Designing a minibinder against a Pseudomonas DUF3135 domain-containing protein

The starting design is a 70-residue minibinder that lays its first helix across a largely helical target, a DUF3135 domain-containing protein from Pseudomonas.

Starting design: SSSSSSSSSFEAQLERAVRLAEIQIRALRLQEALIRVLTSGDESEESREIIEEILEELEEARDDYEEAVS

Target: MSKLPRFEPILKDEMRALWVKHQDPDIRRLLLEVEHSRRVLAEVHDNFEAIHAGWREKVGGGSVAIHQMKTLLANEWNMGRYEKKGR

Co-folded model of the target and the binder:
């Protein structure tokens, strides 16, 4: 349960502007870590789509875990944190 | 309730992957929040308290992640 105020995501154009504006190595390292984490999420989303398609074909039926993962990844993608391959 | 069920074992692995993904997304959002506060130019006591809370939650996320992978 977070007690923090709500923060809007930092999108690609803003991240680039922050990189140009701030020379502080600690801020720049944080920006790189966020970018890396977003690339990892994109790969996870691509891999999950392949896993989901295979599961529907070979197993079928419902799965709580598959639905939860689909929702998690769709939410982050819809917020604009990363782009899926193939759009 | 045999442990030999492949479908049940696969579902358990998926549930663990969901938990790890949730923790990673939470950490990512906290890092973004940290960047926003650190780059806002706001040096108030309230801003410092928000930074401390973000750092506490990042530490909790790290502990949760280590527990989930162990």
């Amino acid at each position: 349960m977070s007690k923090l105020p709500r923060f809007e995501p930092i999108l690609k154009d803003e991240m680039r502007a922050l990189w140009v504006k701030h020379q502080d190595p600690d801020i720049r390292r944080l920006l790189l870590e966020v970018e890396h984490s977003r690339r990892v999420l994109a790969e996870v989303h691509d891999n999950f789509e392949a896993i989901h398609a295979g599961w529907r074909e070979k197993v079928g039926g419902g799965s709580v875990a598959i639905h939860q993962m689909k929702t998690l990844l769709a939410n982050e993608w819809n917020m604009g944190r990363y782009e899926k391959k193939g759009r | 309730s045999s442990s030999s069920s492949s479908s049940s074992s696969f579902e358990a692995q998926l549930e663990r992957a969901v938990r790890l993904a949730e923790i990673q997304i939470r950490a990512l959002r906290l890092q973004e929040a940290l960047i926003r506060v650190l780059t806002s130019g706001d040096e108030s006591e309230e801003s410092r308290e928000i930074i401390e809370e973000i750092l506490e939650e990042l530490e909790e996320a790290r502990d949760d992640y280590e527990e989930a992978v162990s």

Early in that helix, binder Leu14, Val18, Ala21 and Ile25 follow the target surface from Ala65 to Glu76. Further along, binder Arg29, Glu32 and Arg36 form salt bridges, while Ile35 and Thr39 meet a mostly hydrophobic patch. The second helix rests against target Leu4. All structures and binding outcomes here are predicted rather than measured. Each mutant is compared with its parent, the best binder so far.

1. Is the I35L mutant predicted to bind less or more avidly than the parent? About equally. In the first helix, Ile35 sits against target Ile10, Leu30 and Leu31. Leucine keeps these hydrophobic partners and adds target Leu18, while contacts elsewhere are both gained and lost. The patch seems to accept either isomer, and Ile35 stays.

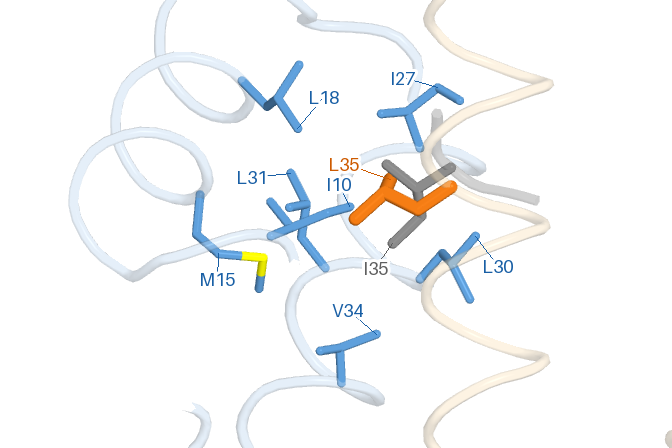
I35L, with the old side chain in gray, the new in orange, and target residues including Ile10, Leu18, Leu30 and Leu31 in blue. Dashes in these pictures mark polar contacts in a single prediction; only those that persist from model to model count as bonds in the text.

2. Do I25H and R36Y together reduce predicted binding? Yes, greatly. In the parent's first helix, Ile25 lies against target Leu41, Leu72 and Glu76, while Arg36 pairs with target Glu14 and hydrogen-bonds to the backbone of Glu8 and Pro9. The mutant cannot be placed reliably, so its contacts are unknown. Added polarity at 25 or lost charge at 36 could be responsible, and neither mutation is kept.

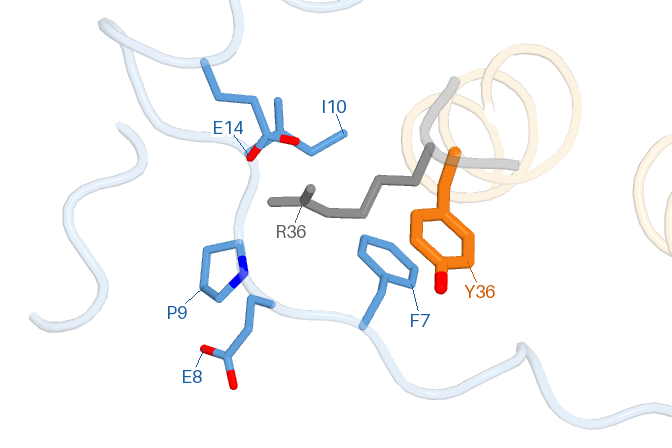
R36Y beside target Phe7, Glu8, Pro9, Ile10 and Glu14.

3. Is A21V expected to be affinity-enhancing, affinity-reducing or affinity-neutral? Affinity-enhancing. Midway along the first helix, both alanine and valine touch target Met69. With no new partner, the likely explanation is that the larger, branched side chain fills this hydrophobic space more snugly. This mutant becomes the parent.

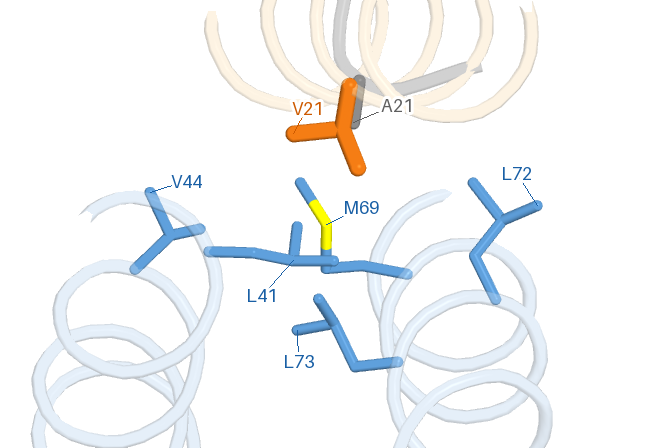
A21V among target Leu41, Val44, Met69, Leu72 and Leu73.

4. Would you expect the E11S mutant to bind less or more avidly than the parent? About equally, by prediction. Glu11, early in the first helix, hydrogen-bonds to target Ser63, whereas the shorter serine finds no lasting partner. That bond appears to contribute little. The parent is unchanged.

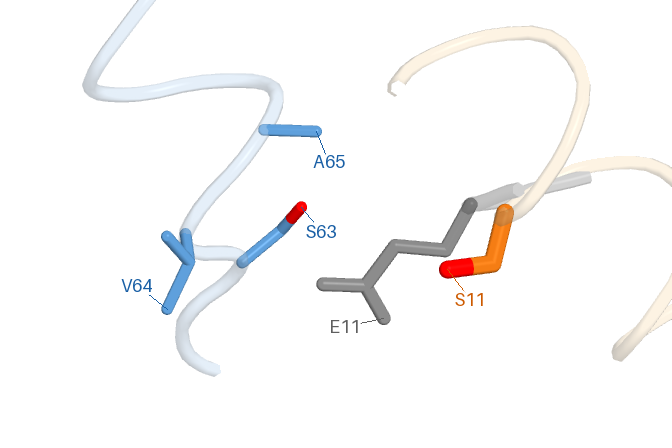
E11S near target Ser63, Val64 and Ala65.

5. Does S7P reduce modelled binding? No, binding holds. Ser7 only grazes target Val59, and proline makes no persistent contact. Proline often disrupts helices, but is probably tolerated this near the start of the binder's first one. Ser7 remains.

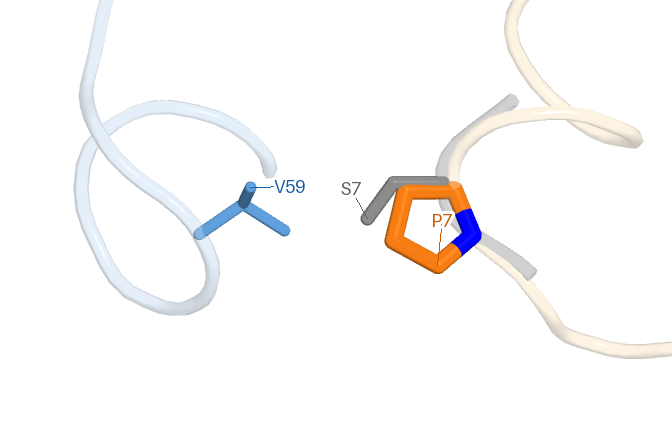
S7P near target Val59.

6. How would you categorise T39Q: enhancing, reducing or neutral for predicted affinity? Reducing. Late in the first helix, Thr39 nestles against target Leu18, His22 and Ile27. Glutamine keeps Leu18 and His22 but loses Ile27, suggesting that a compact, branched side chain fits better than a long polar one. Thr39 is retained.

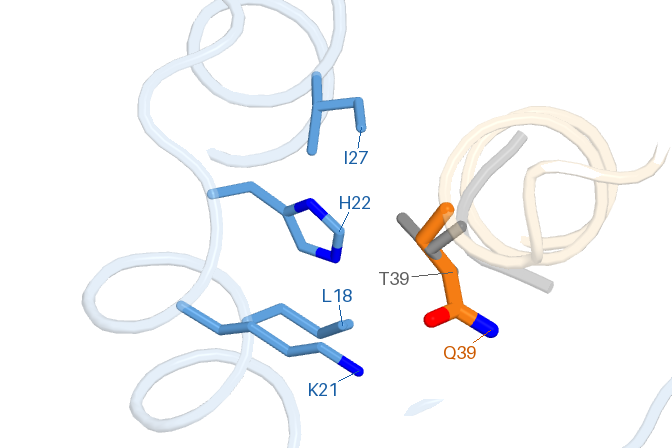
T39Q with target Leu18, Lys21, His22 and Ile27.

7. Can you tell whether the V21L mutant is computed to bind less or more avidly than the parent? About equally. Leucine trades valine's contact with target Met69 for Leu72 and Leu73, and binder Arg29 picks up target Met79. One set of hydrophobic contacts apparently substitutes for another. Val21 carries on.

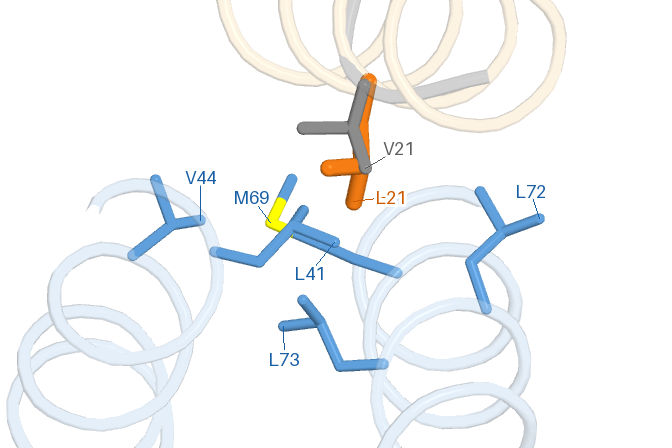
V21L facing target Met69, Leu72 and Leu73.

8. Does I35F weaken predicted binding? Yes, sharply. Phenylalanine keeps isoleucine's partners and also reaches target Leu18 and Ile27. Meanwhile, binder Thr39 loses target Leu18, and binder Gln31 moves its hydrogen bond from target Glu33 to Ser37. Since leucine is tolerated here, the ring may simply be too bulky, disturbing its neighbours despite touching more of the target. Ile35 stays.

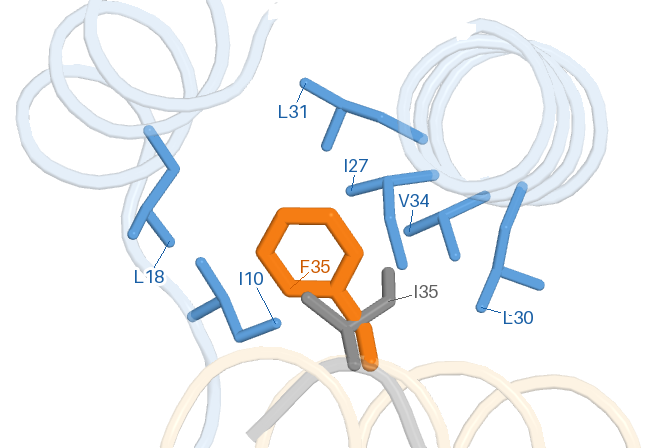
I35F amid target Ile10, Leu18, Ile27, Leu30 and Leu31.

9. Is the computed effect of S7V affinity-enhancing, affinity-reducing or affinity-neutral? Affinity-neutral. Where serine brushes target Val59, valine leans on target Trp55, as binder Glu11 now does too. Serine, proline and valine all fare alike, so this edge of the interface seems to matter little. The mutation is not adopted.

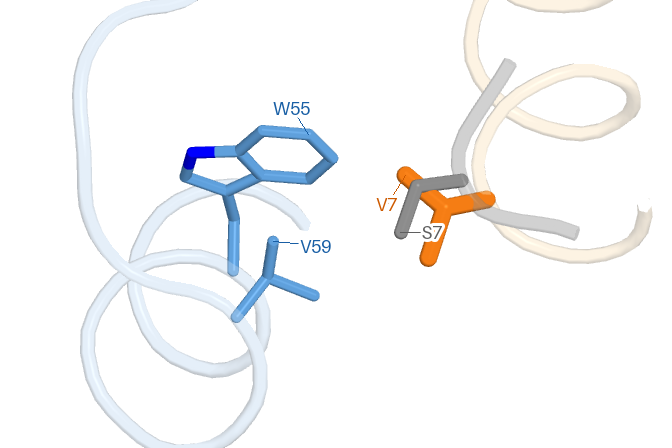
S7V beside target Trp55 and Val59.

10. Is the L14M mutant modelled as binding less or more avidly than the parent? About equally. In the first helix, Leu14 meets target Ala65 and Ile66, and flexible methionine extends to Met69 as well. Binder Phe10 gains target Ile66, but binder Val18 loses target Ala65, so the packing may merely be redistributed. Leu14 remains.

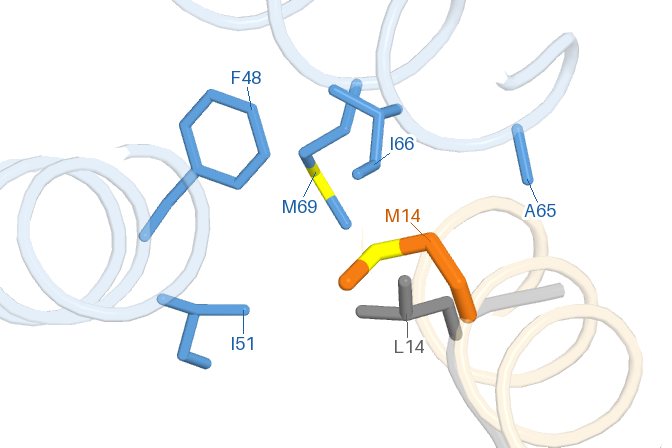
L14M near target Ala65, Ile66 and Met69.

11. Does E11Q reduce expected binding? No, it holds. Glutamine removes the negative charge and gives up the hydrogen bond to target Ser63, only skimming that residue, Trp55 and Ala65. As with serine here, neither the charge nor the bond looks essential. The parent keeps Glu11.

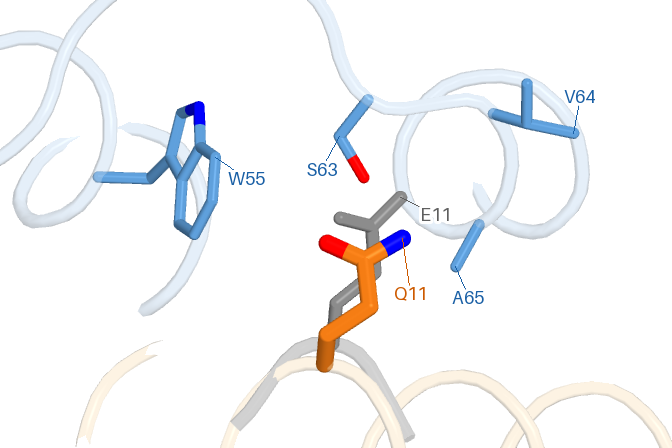
E11Q alongside target Trp55, Ser63 and Ala65.

12. Which describes L14I in the prediction: affinity-enhancing, affinity-reducing or affinity-neutral? Affinity-neutral. Isoleucine touches target Ala65 and Ile66 just as leucine does, although binder Val18 again loses Ala65. This site seems content with various medium-sized hydrophobic side chains. The parent stands.

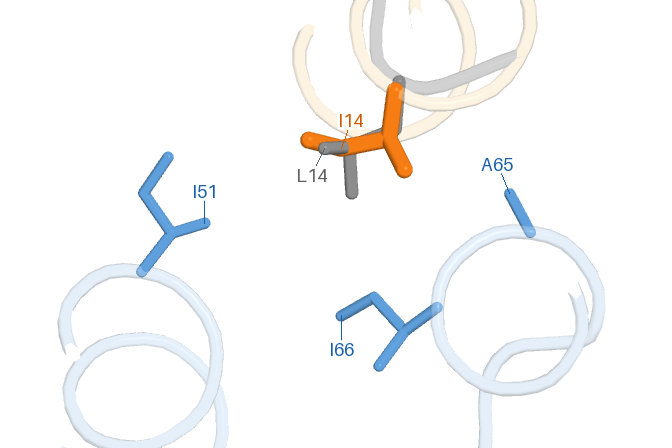
L14I with target Ile51, Ala65 and Ile66.

13. Would the A33E mutant be predicted to bind less or more avidly than the parent? Less avidly. Ala33, in the first helix, lies against target Phe7, which glutamate hardly contacts. Binder Val37 also loses Phe7, and binder Glu53 loses target Leu4. A larger, charged group plausibly unsettles this hydrophobic part of the target's N-terminal loop. Ala33 is kept.

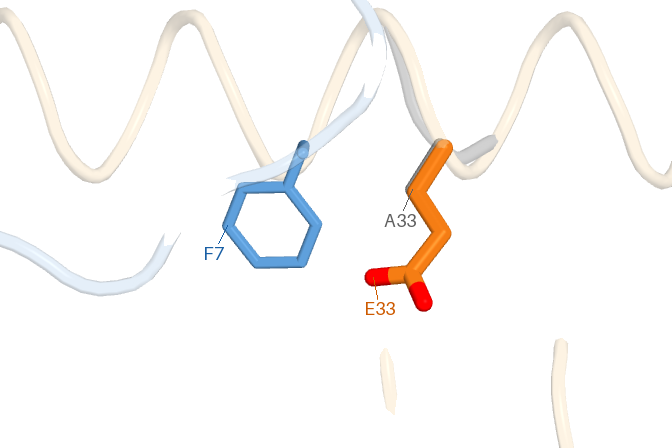
A33E next to target Phe7.

14. Do L28M and Q31K together reduce computed binding? No, they increase it. Both lie in the first helix. Methionine exchanges leucine's contacts with target Val34 and Arg38 for Ser37, Leu41 and Arg81. Lysine replaces glutamine's hydrogen bond to target Glu33 with a salt bridge, and lies along Leu30 and Glu33. Methionine's reach, the charge pairing or both could help, but neither mutation is tested alone. Both pass into the new parent.

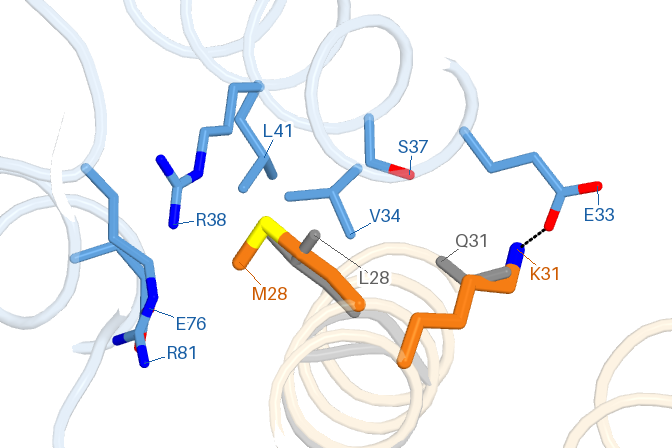
L28M and Q31K with target Glu33, Val34, Ser37, Arg38, Leu41 and Arg81.

15. How would you classify E32W: enhancing, reducing or neutral for modelled affinity? Strongly reducing. From the first helix, Glu32 forms salt bridges with target Arg38 and Arg81 and a hydrogen bond to the Ile10 backbone. Tryptophan presses against target Pro9, Ile10, Val34 and Arg81 but makes none of those polar links, and its bulk apparently cannot compensate. Glu32 stays.

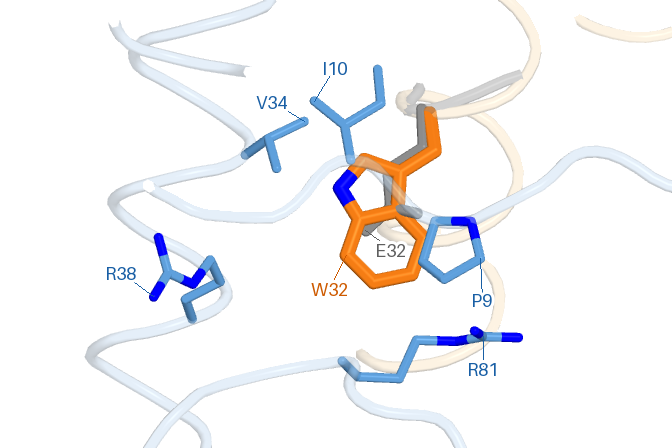
E32W among target Pro9, Ile10, Val34, Arg38 and Arg81.

16. Is the mutant carrying R29Y and E57M expected to bind less or more avidly than the parent? Less avidly. In the first helix, Arg29 pairs with target Glu76 despite the nearby positive charge of Arg81; tyrosine loses the bridge and only grazes Arg81. In the second helix, Glu57 skims target Ser2, Lys3 and Leu4, whereas methionine settles against Met1 and Leu4. Binder Met28 also gains target Arg38. The lost bridge is a plausible cause, though the mutations' effects cannot be separated. Neither is kept.

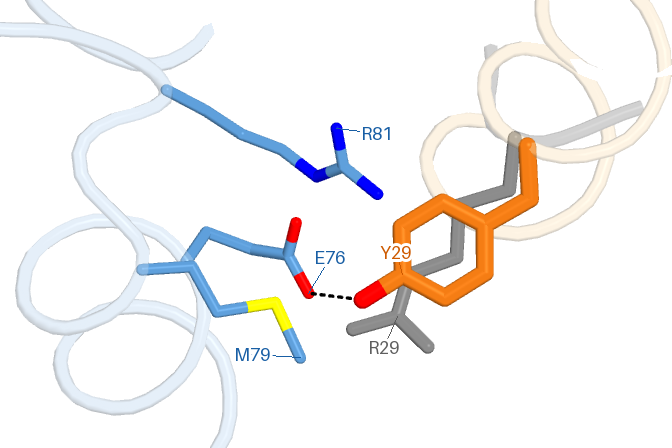
R29Y near target Glu76, Met79 and Arg81.

The best design combines A21V, L28M and Q31K. It is predicted to bind far better than the starting design, with a confidently modelled interface.

Final design: SSSSSSSSSFEAQLERAVRLVEIQIRAMRLKEALIRVLTSGDESEESREIIEEILEELEEARDDYEEAVS

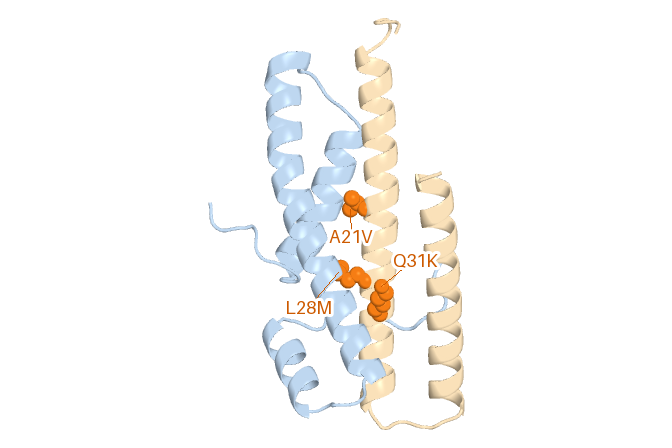
The final complex, with the target in pale blue, the binder in pale orange, and the A21V, L28M and Q31K side chains as orange spheres.

Against this target, the predictions favor a long helix that combines close hydrophobic fit with matched charges. Binder position 14 accepts leucine, isoleucine or methionine, and position 21 does better with valine or leucine than with alanine. Val18 and Ile25 continue that hydrophobic face, followed by small Ala33, isoleucine or leucine at 35, and compact Thr39. Met28 and Lys31 are favored as a pair. Among the charges, the clearest case is for binder Glu32 facing target Arg38 and Arg81. Binder Arg29 and Arg36, opposite target Glu76 and Glu14, also look worth keeping, though that evidence comes from double mutants.

Binder positions 7 and 11 appear permissive. The predictions disfavor tryptophan at 32, glutamate at 33, phenylalanine at 35 and glutamine at 39, so extra reach is best avoided where it would cost a salt bridge or disturb a snug fit.